A tryptophan, with its broad indole ring, was the most distinctive residue of the site addressed on this target, a WD repeat protein 61-like protein from Fungi incertae sedis. Around it lay β-strands bearing both hydrophobic and charged side chains. No affinity was measured for any design, and all structures and outcomes described here are computed predictions.

Target sequence: MSVAYSKQGGYLASGSESGAVHVFDVASGRLVATLTGHNMPVRSLSFSPDGRFLVSASDDKRIHMYDVAHSSLVAALSGHSSWVLSVAWAPTTSGSGPVDHVASGSSDKKVKLWDIRGKSCLHTFDGHADQVWGVAYNEDGTRLASVSDDKSIRIYSCK

Starting sequence of the 63-residue minibinder: PSELTVVDLDLTPEEVEEFRRDYPFLRGVKDPRELDREIMRIALREFVETGGQLDRDRYRIRQ

Backbone model:
């Protein structure tokens, strides 16, 4: 089971082995959305900085973007050739370019950067020699790190 | 975008013990593969919390 928390949105999300994503309002504890679309395990979840959107990574090789308030799938991103193990939404940076960038790590050994709004892959890093099971942005979104079963940590500039 | 740094997690026994001293929950992690993953999780958290940097004294950096 994978989980994500949005302090700004007040949500907690969980991804299941069935592919369903459940979203809860933290204050009330109530289920507020069941997000469908994946039919294979969800490995990773990340909320947009404002909590309005949620991205998910799955064994179905896809990344989905959901609109939380409307309980709807609004984008599906293809390009990884194996399980997507980790996904992270870039934090908002003031005054600069698109704020809807997402990074992903996969069993295909790739790290990919996505324009989630434009539904396109912006860049692929292929330096890892084994599965990439974790990605994370630094606080201002200028750098990204990836971790892999190849026992290395790679750090990237997102500028 | 570009790749800046590669950090190999090829730790000596002494380096592993330093991590276990700083993060006592690691004493319960017996599988070497899981230990490596837990240490990489710590490194990733440190990266996020320090503005995108890792401690050069603790991690070997290659070009």
């Amino acid at each position: 089971m994978s989980v994500a928390y949005s302090k700004q949105g007040g949500y907690l999300a969980s991804g299941s082995e069935s592919g369903a994503v459940h979203v809860f309002d933290v204050a009330s504890g109530r289920l507020v959305a069941t997000l469908t679309g994946h039919n294979m395990p969800v490995r990773s979840l990340s909320f947009s900085p404002d909590g309005r959107f949620l991205v998910s990574a799955s064994d179905d090789k896809r990344i989905h973007m959901y609109d939380v308030a409307h309980s709807s799938l609004v984008a599906a991103l293809s390009g990884h050739s194996s399980w997507v193990l980790s996904v992270a939404w870039a934090p908002t940076t003031s005054g600069s370019g698109p704020v809807d960038h997402v990074a992903s790590g996969s069993s295909d050994k790739k790290v990919k950067l996505w324009d989630i709004r434009g539904k396109s892959c912006l860049h692929t890093f292929d330096g890892h020699a084994d599965q990439v099971w974790g990605v994370a942005y630094n606080e201002d979104g200028t750098r990204l790190a990836s971790v892999s079963d190849d026992k290395s940590i790679r750090i990237y500039s997102c500028k | 975008p570009s790749e800046l740094t590669v950090v190999d997690l090829d730790l000596t026994p002494e380096e592993v013990e330093e991590f276990r001293r700083d993060y006592p929950f690691l004493r319960g992690v017996k599988d070497p593969r899981e230990l490596d993953r837990e240490i990489m999780r710590i490194a990733l958290r440190e990266f996020v919390e320090t503005g995108g940097q890792l401690d050069r004294d603790r991690y070997r950096i290659r070009q």

The binder's first strand paired with the target's backbone from I153 to S157, and the following loop continued the pairing at K151. Its third helix lay across target residues W133, V147, A145 and their neighbours. Each mutant was made from the incumbent, the best design up to that point, and compared with it. Changes always refer to binder residues.

Introducing L4Y+R37T sharply lowered predicted binding. In the binder's strand, L4 had touched target R143, Y156 and S157 and hydrogen-bonded to the backbone of I155, whereas tyrosine kept only Y156. In the helix, threonine still met target W133 but could not replace the arginine's salt bridge to D149. Binder E3 also lost its salt bridge to target R154. With strand and helix both disturbed, neither change could be blamed alone.

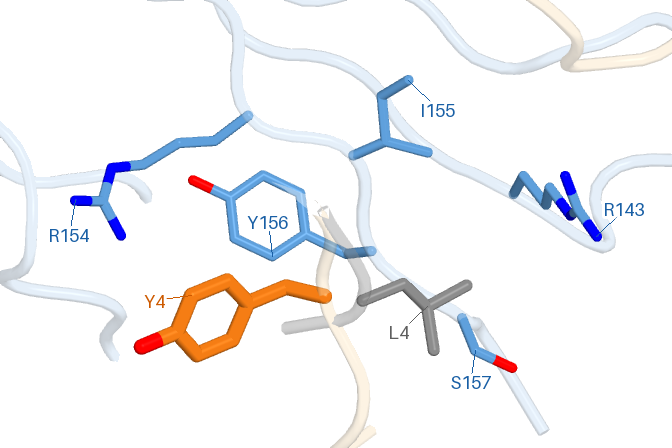
L4Y, with the old side chain in gray, the new one in orange and target residues R143, R154, I155, Y156 and S157 in blue. Here and below, any dashes link polar atoms that lie close in one sampled model; the text goes by what most predictions agree on, which may be fewer bonds.

The next mutant carried L54R, and its predicted affinity held steady. The loop leucine had rested against target I153 and I155, while arginine found no lasting partner. Those hydrophobic contacts were apparently dispensable, or were offset by a new salt bridge between binder D10 and target K151. The starting design remained the incumbent.

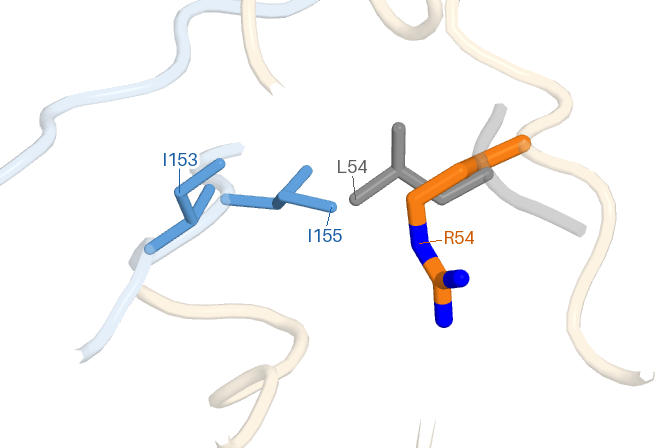
L54R beside target I153 and I155.

For F47K, the computed consequence was much weaker binding. From the helix, the phenyl ring had reached target Y137, N138, R143, L144, A145 and I155. Lysine retained only I155, and the backbone of binder G51 and G52 lost its hydrogen bonds to target N138 and R143. A flexible, positive chain was probably a poor substitute for a flat ring in a partly hydrophobic hollow bordered by arginine.

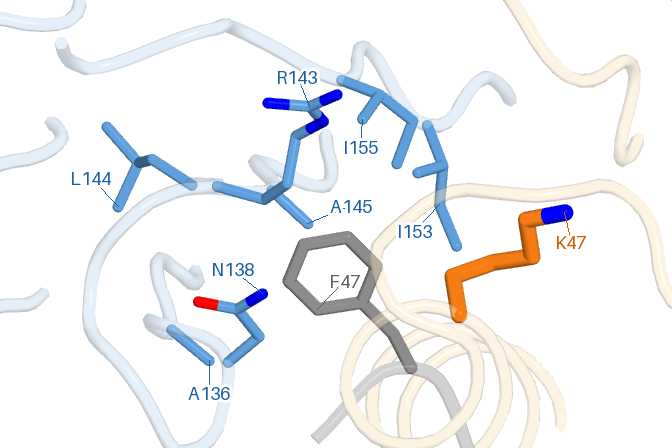
F47K among target residues including N138, R143, L144, A145 and I155.

Introducing V6L left predicted binding intact. Both side chains leaned from the strand against target R154. Neighbouring side chains in a β-strand point to opposite faces, and this one seemed to have room for an extra carbon without profiting from it.

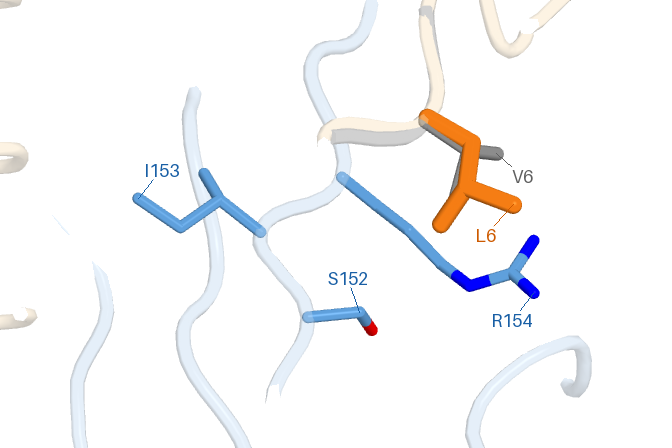
V6L with target S152, I153 and R154.

With M40L, the modelled affinity stayed about the same. Leucine preserved the methionine's contacts from the helix to target W133, V147, K151 and I153, and added S152. The two residues are similar in size and hydrophobicity, and either appeared to suit this patch.

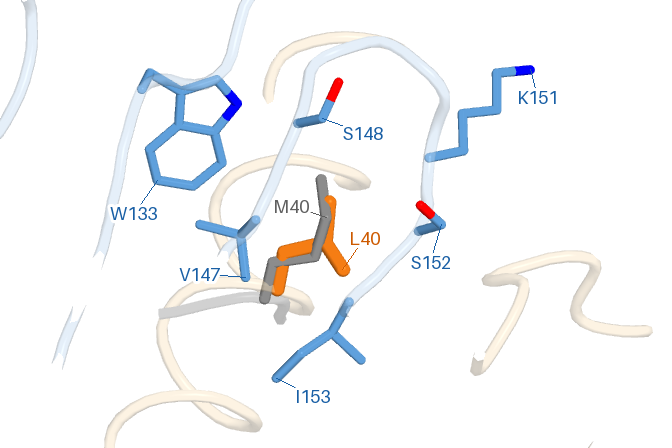
M40L against target W133, V147, K151, S152 and I153.

The change examined next was L4E, and predicted binding held. Glutamate gave up the leucine's contacts with target R143 and S157 and its backbone bond to I155, but kept Y156 and formed a salt bridge with R154. The charge pair may have compensated. Since tyrosine had shed the same contacts, this result cast some suspicion on R37T in the earlier double mutant, without proving it responsible.

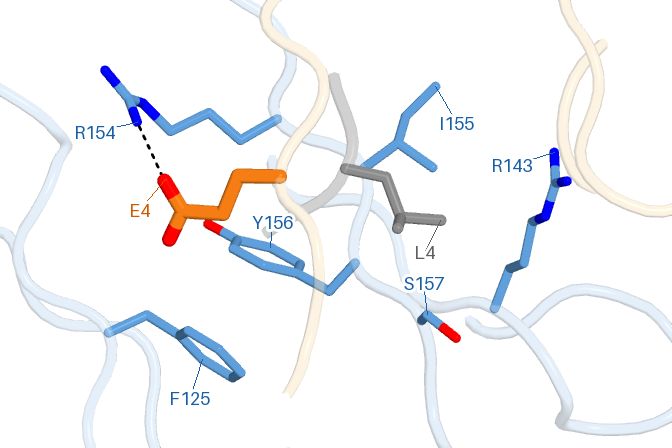
L4E near target R143, R154, I155, Y156 and S157.

Introducing L9P lowered predicted binding. In the loop after the strand, L9 had lain against target K151 and hydrogen-bonded to its backbone. Proline lost both interactions and touched I153 instead. Its ring removes the amide hydrogen and restricts the backbone, which could explain the broken pairing.

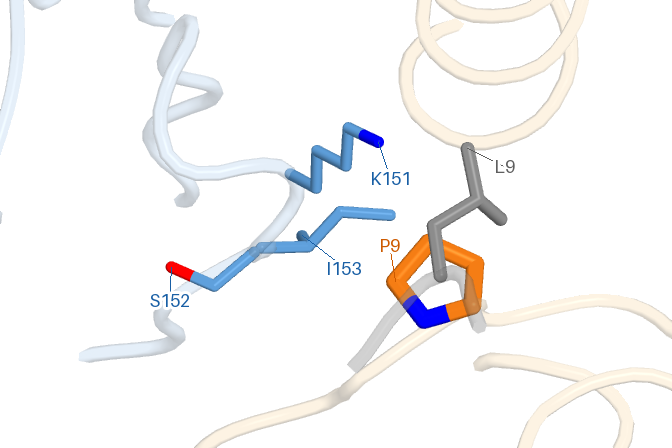
L9P with target K151, S152 and I153.

When the same position received L9Y, the computed affinity fell. Tyrosine kept the backbone bond to target K151 but lost the side-chain contact, and binder T5 and V7 lost their packing against target I155 and I153. The hydrogen bond alone was evidently insufficient. Taken with proline, this suggested that the size and shape of leucine mattered too.

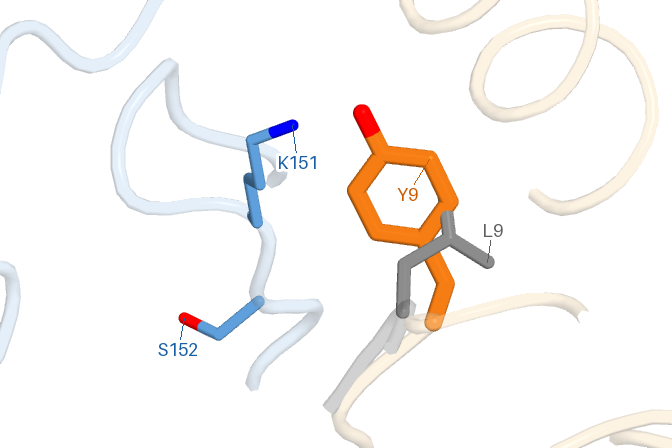
L9Y beside target K151 and S152.

For L4V+L9W, the prediction was far poorer binding. Valine kept only target Y156 from the former contacts of L4. Tryptophan preserved the backbone bond to K151, but its side chain settled against I153 instead. A bulky ring at position 9 may again have fitted badly, although valine, which cannot form glutamate's salt bridge, could have shared the cost.

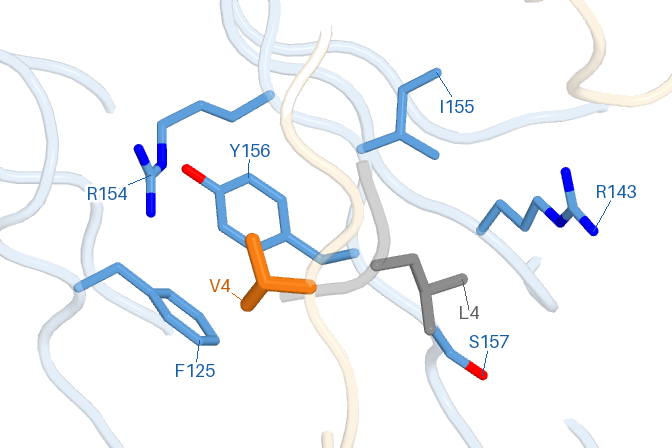
L4V with target residues including R154, I155, Y156 and S157.

Introducing L44A weakened predicted binding. Leucine had extended from the helix to target A136, A145 and V147, and alanine met only I153. Binder F47 also lost touch with target N138. Small target side chains leave space for the binder to fill, and a methyl group was probably too short to do so.

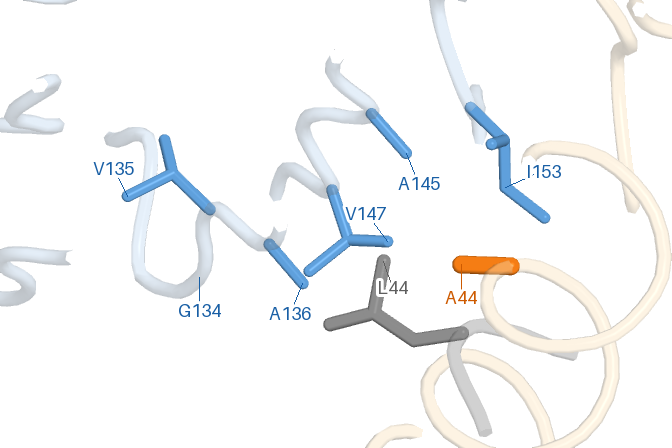
L44A near target A136, A145, V147 and I153.

The binder was next modified by L9E+R41F, and its predicted affinity fell steeply. Glutamate hardly reached target K151 despite their opposite charges, and the backbone bond disappeared, as did the salt bridge from binder D36 to that lysine. In the helix, phenylalanine met target W133 just as arginine had. The lost contacts pointed toward position 9, but the changes were not separated.

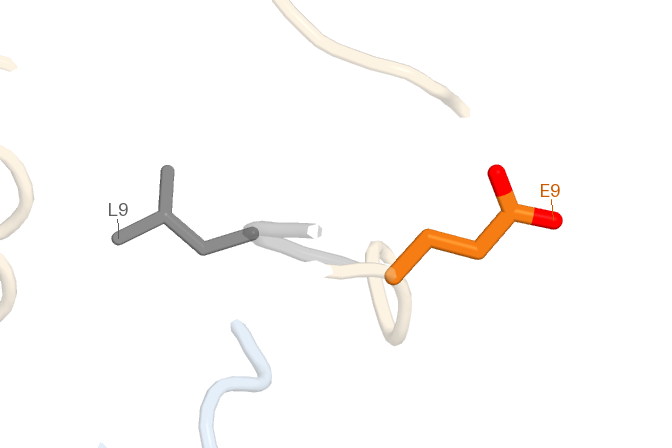
L9E, with the old binder laid onto the new pose and no target residue close enough to be drawn.

In the case of T5L, predicted binding improved. Like threonine, leucine hydrogen-bonded to the backbone of target I155 and touched its side chain. Binder L4, L9 and D10 gained contacts with target I155, I153 and K151, respectively, while M40 lost I153. A wholly nonpolar neighbour may have suited I155 better, or the strand may simply have seated differently. This mutant became the incumbent.

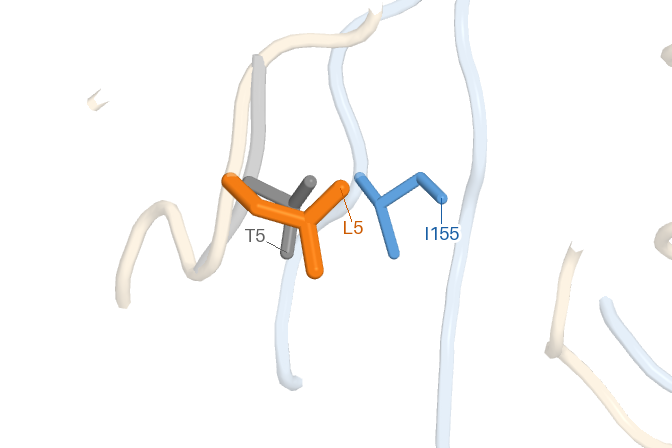
T5L against target I155.

Introducing D36N raised predicted binding. The helix aspartate had formed a salt bridge with target K151, whereas neutral asparagine only grazed it, and binder M40 gained a contact with target S152. The contacts did not readily explain the improvement, though exposed salt bridges often contribute little because both charges must shed water. The new incumbent carried T5L+D36N.

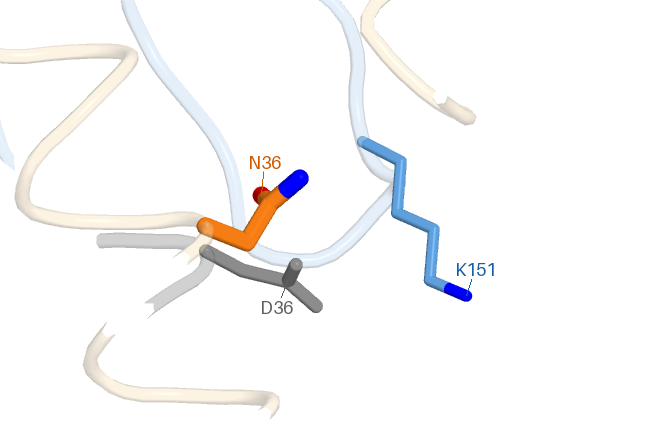
D36N beside target K151.

With L9K+R37S, the modelled affinity dropped sharply. Lysine kept the backbone bond to target K151 and the contact with I153, but brought a positive charge near K151, which lost its salt bridge to binder D10. Serine still touched target W133 but gave up the arginine's bridge to D149. Either disruption could have been costly.

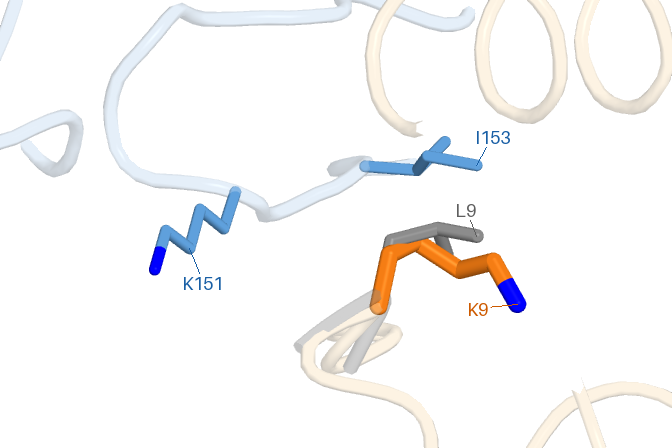
L9K with target K151 and I153.

For S2H, computed binding was essentially unchanged. Both residues paired with target S157 through the backbone at the start of the strand, an interaction that asks little of the side chain. The incumbent was retained.

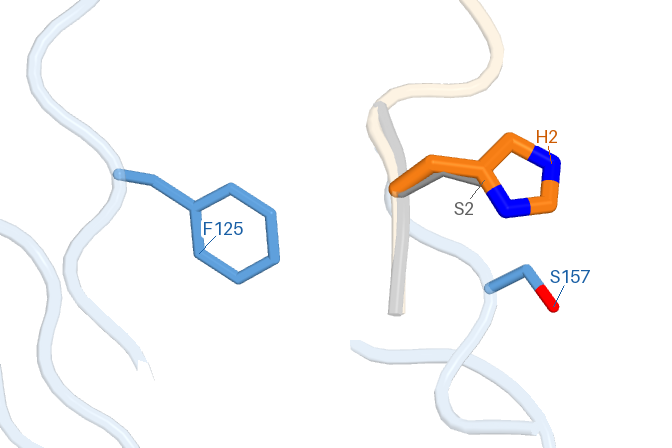
S2H near target F125 and S157.

Introducing N36D+G51M greatly reduced predicted binding. The restored aspartate scarcely met target K151, and binder M40 lost S152. In the loop after the helix, methionine kept the glycine's backbone hydrogen bond to target N138 and added contacts with E139 and D140. Reversing a favorable change probably cost something. Methionine may also have strained a turn suited to glycine or sat poorly among acidic residues, but it was not tested alone.

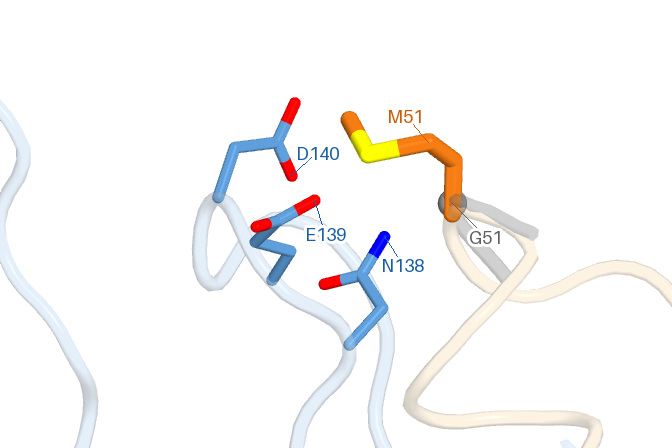
G51M with target N138, E139 and D140.

The next mutant combined L5A+V48D, and its predicted affinity rose. Alanine kept the backbone bond to target I155 but lost the side-chain contact, so a large residue at position 5 was not essential in this setting. Near the end of the helix, valine had only brushed the target between A136 and E139. Aspartate lay against N138, hydrogen-bonded to it and formed a salt bridge with R143. These polar contacts offered a plausible explanation, although the credit belonged to the pair. Both changes passed into the new incumbent.

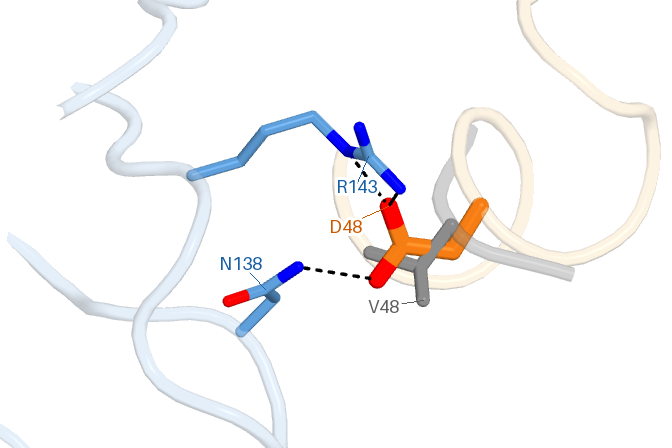
V48D with target N138 and R143, the old binder laid onto the new pose.

For R33Y, predicted binding held. The helix arginine had lain against target W133 and formed a salt bridge with D149. Tyrosine kept only the tryptophan contact, suggesting that an aromatic ring could serve about as well here. The change was not carried forward.

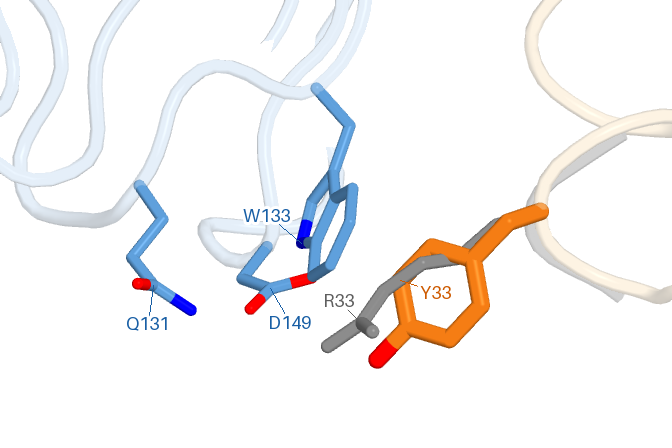
R33Y near target Q131, W133 and D149.

The best design overall therefore differed from the start by T5A+D36N+V48D. It was predicted to bind far better, and its interface was modelled with confidence.

Final sequence: PSELAVVDLDLTPEEVEEFRRDYPFLRGVKDPRELNREIMRIALREFDETGGQLDRDRYRIRQ

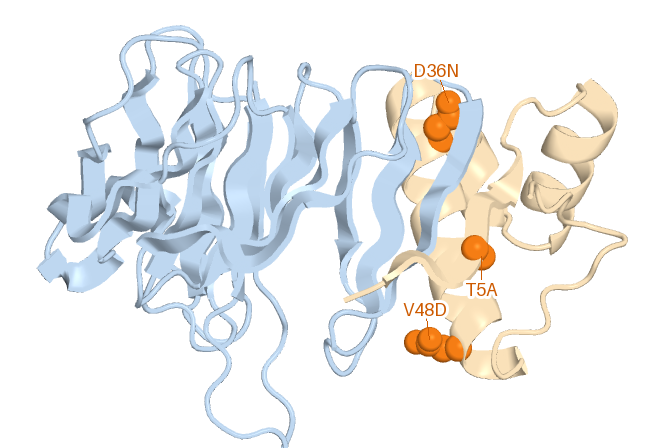
The final complex, with the target in pale blue, the binder in pale orange and the side chains that differ from the start as orange spheres.

For this target, the predictions favored a binder that paired its backbone with the strand running from K151 to S157 and laid a helix across the neighbouring surface. The strand's side chains had some freedom: binder positions 2 and 6 accepted larger residues, position 4 accepted glutamate, and the best design needed only alanine at 5. Position 9 was more exacting and favored leucine. Proline and tyrosine were worse there, and tryptophan, glutamate and lysine appeared only in much poorer double mutants.

On the helix, the predictions favored substantial hydrophobic side chains: methionine or leucine at 40, leucine at 44 and phenylalanine at 47. Shortening 44 to alanine or placing lysine at 47 was to be avoided. At the polar margins, neutral asparagine was preferred to aspartate at 36, while aspartate at 48, together with alanine at 5, was favored and complemented target N138 and R143. Arginine or tyrosine at 33 could cover target W133. Keeping R37 and G51 was the cautious choice, since every mutant that replaced either was predicted to bind far more weakly, though always in company with another change.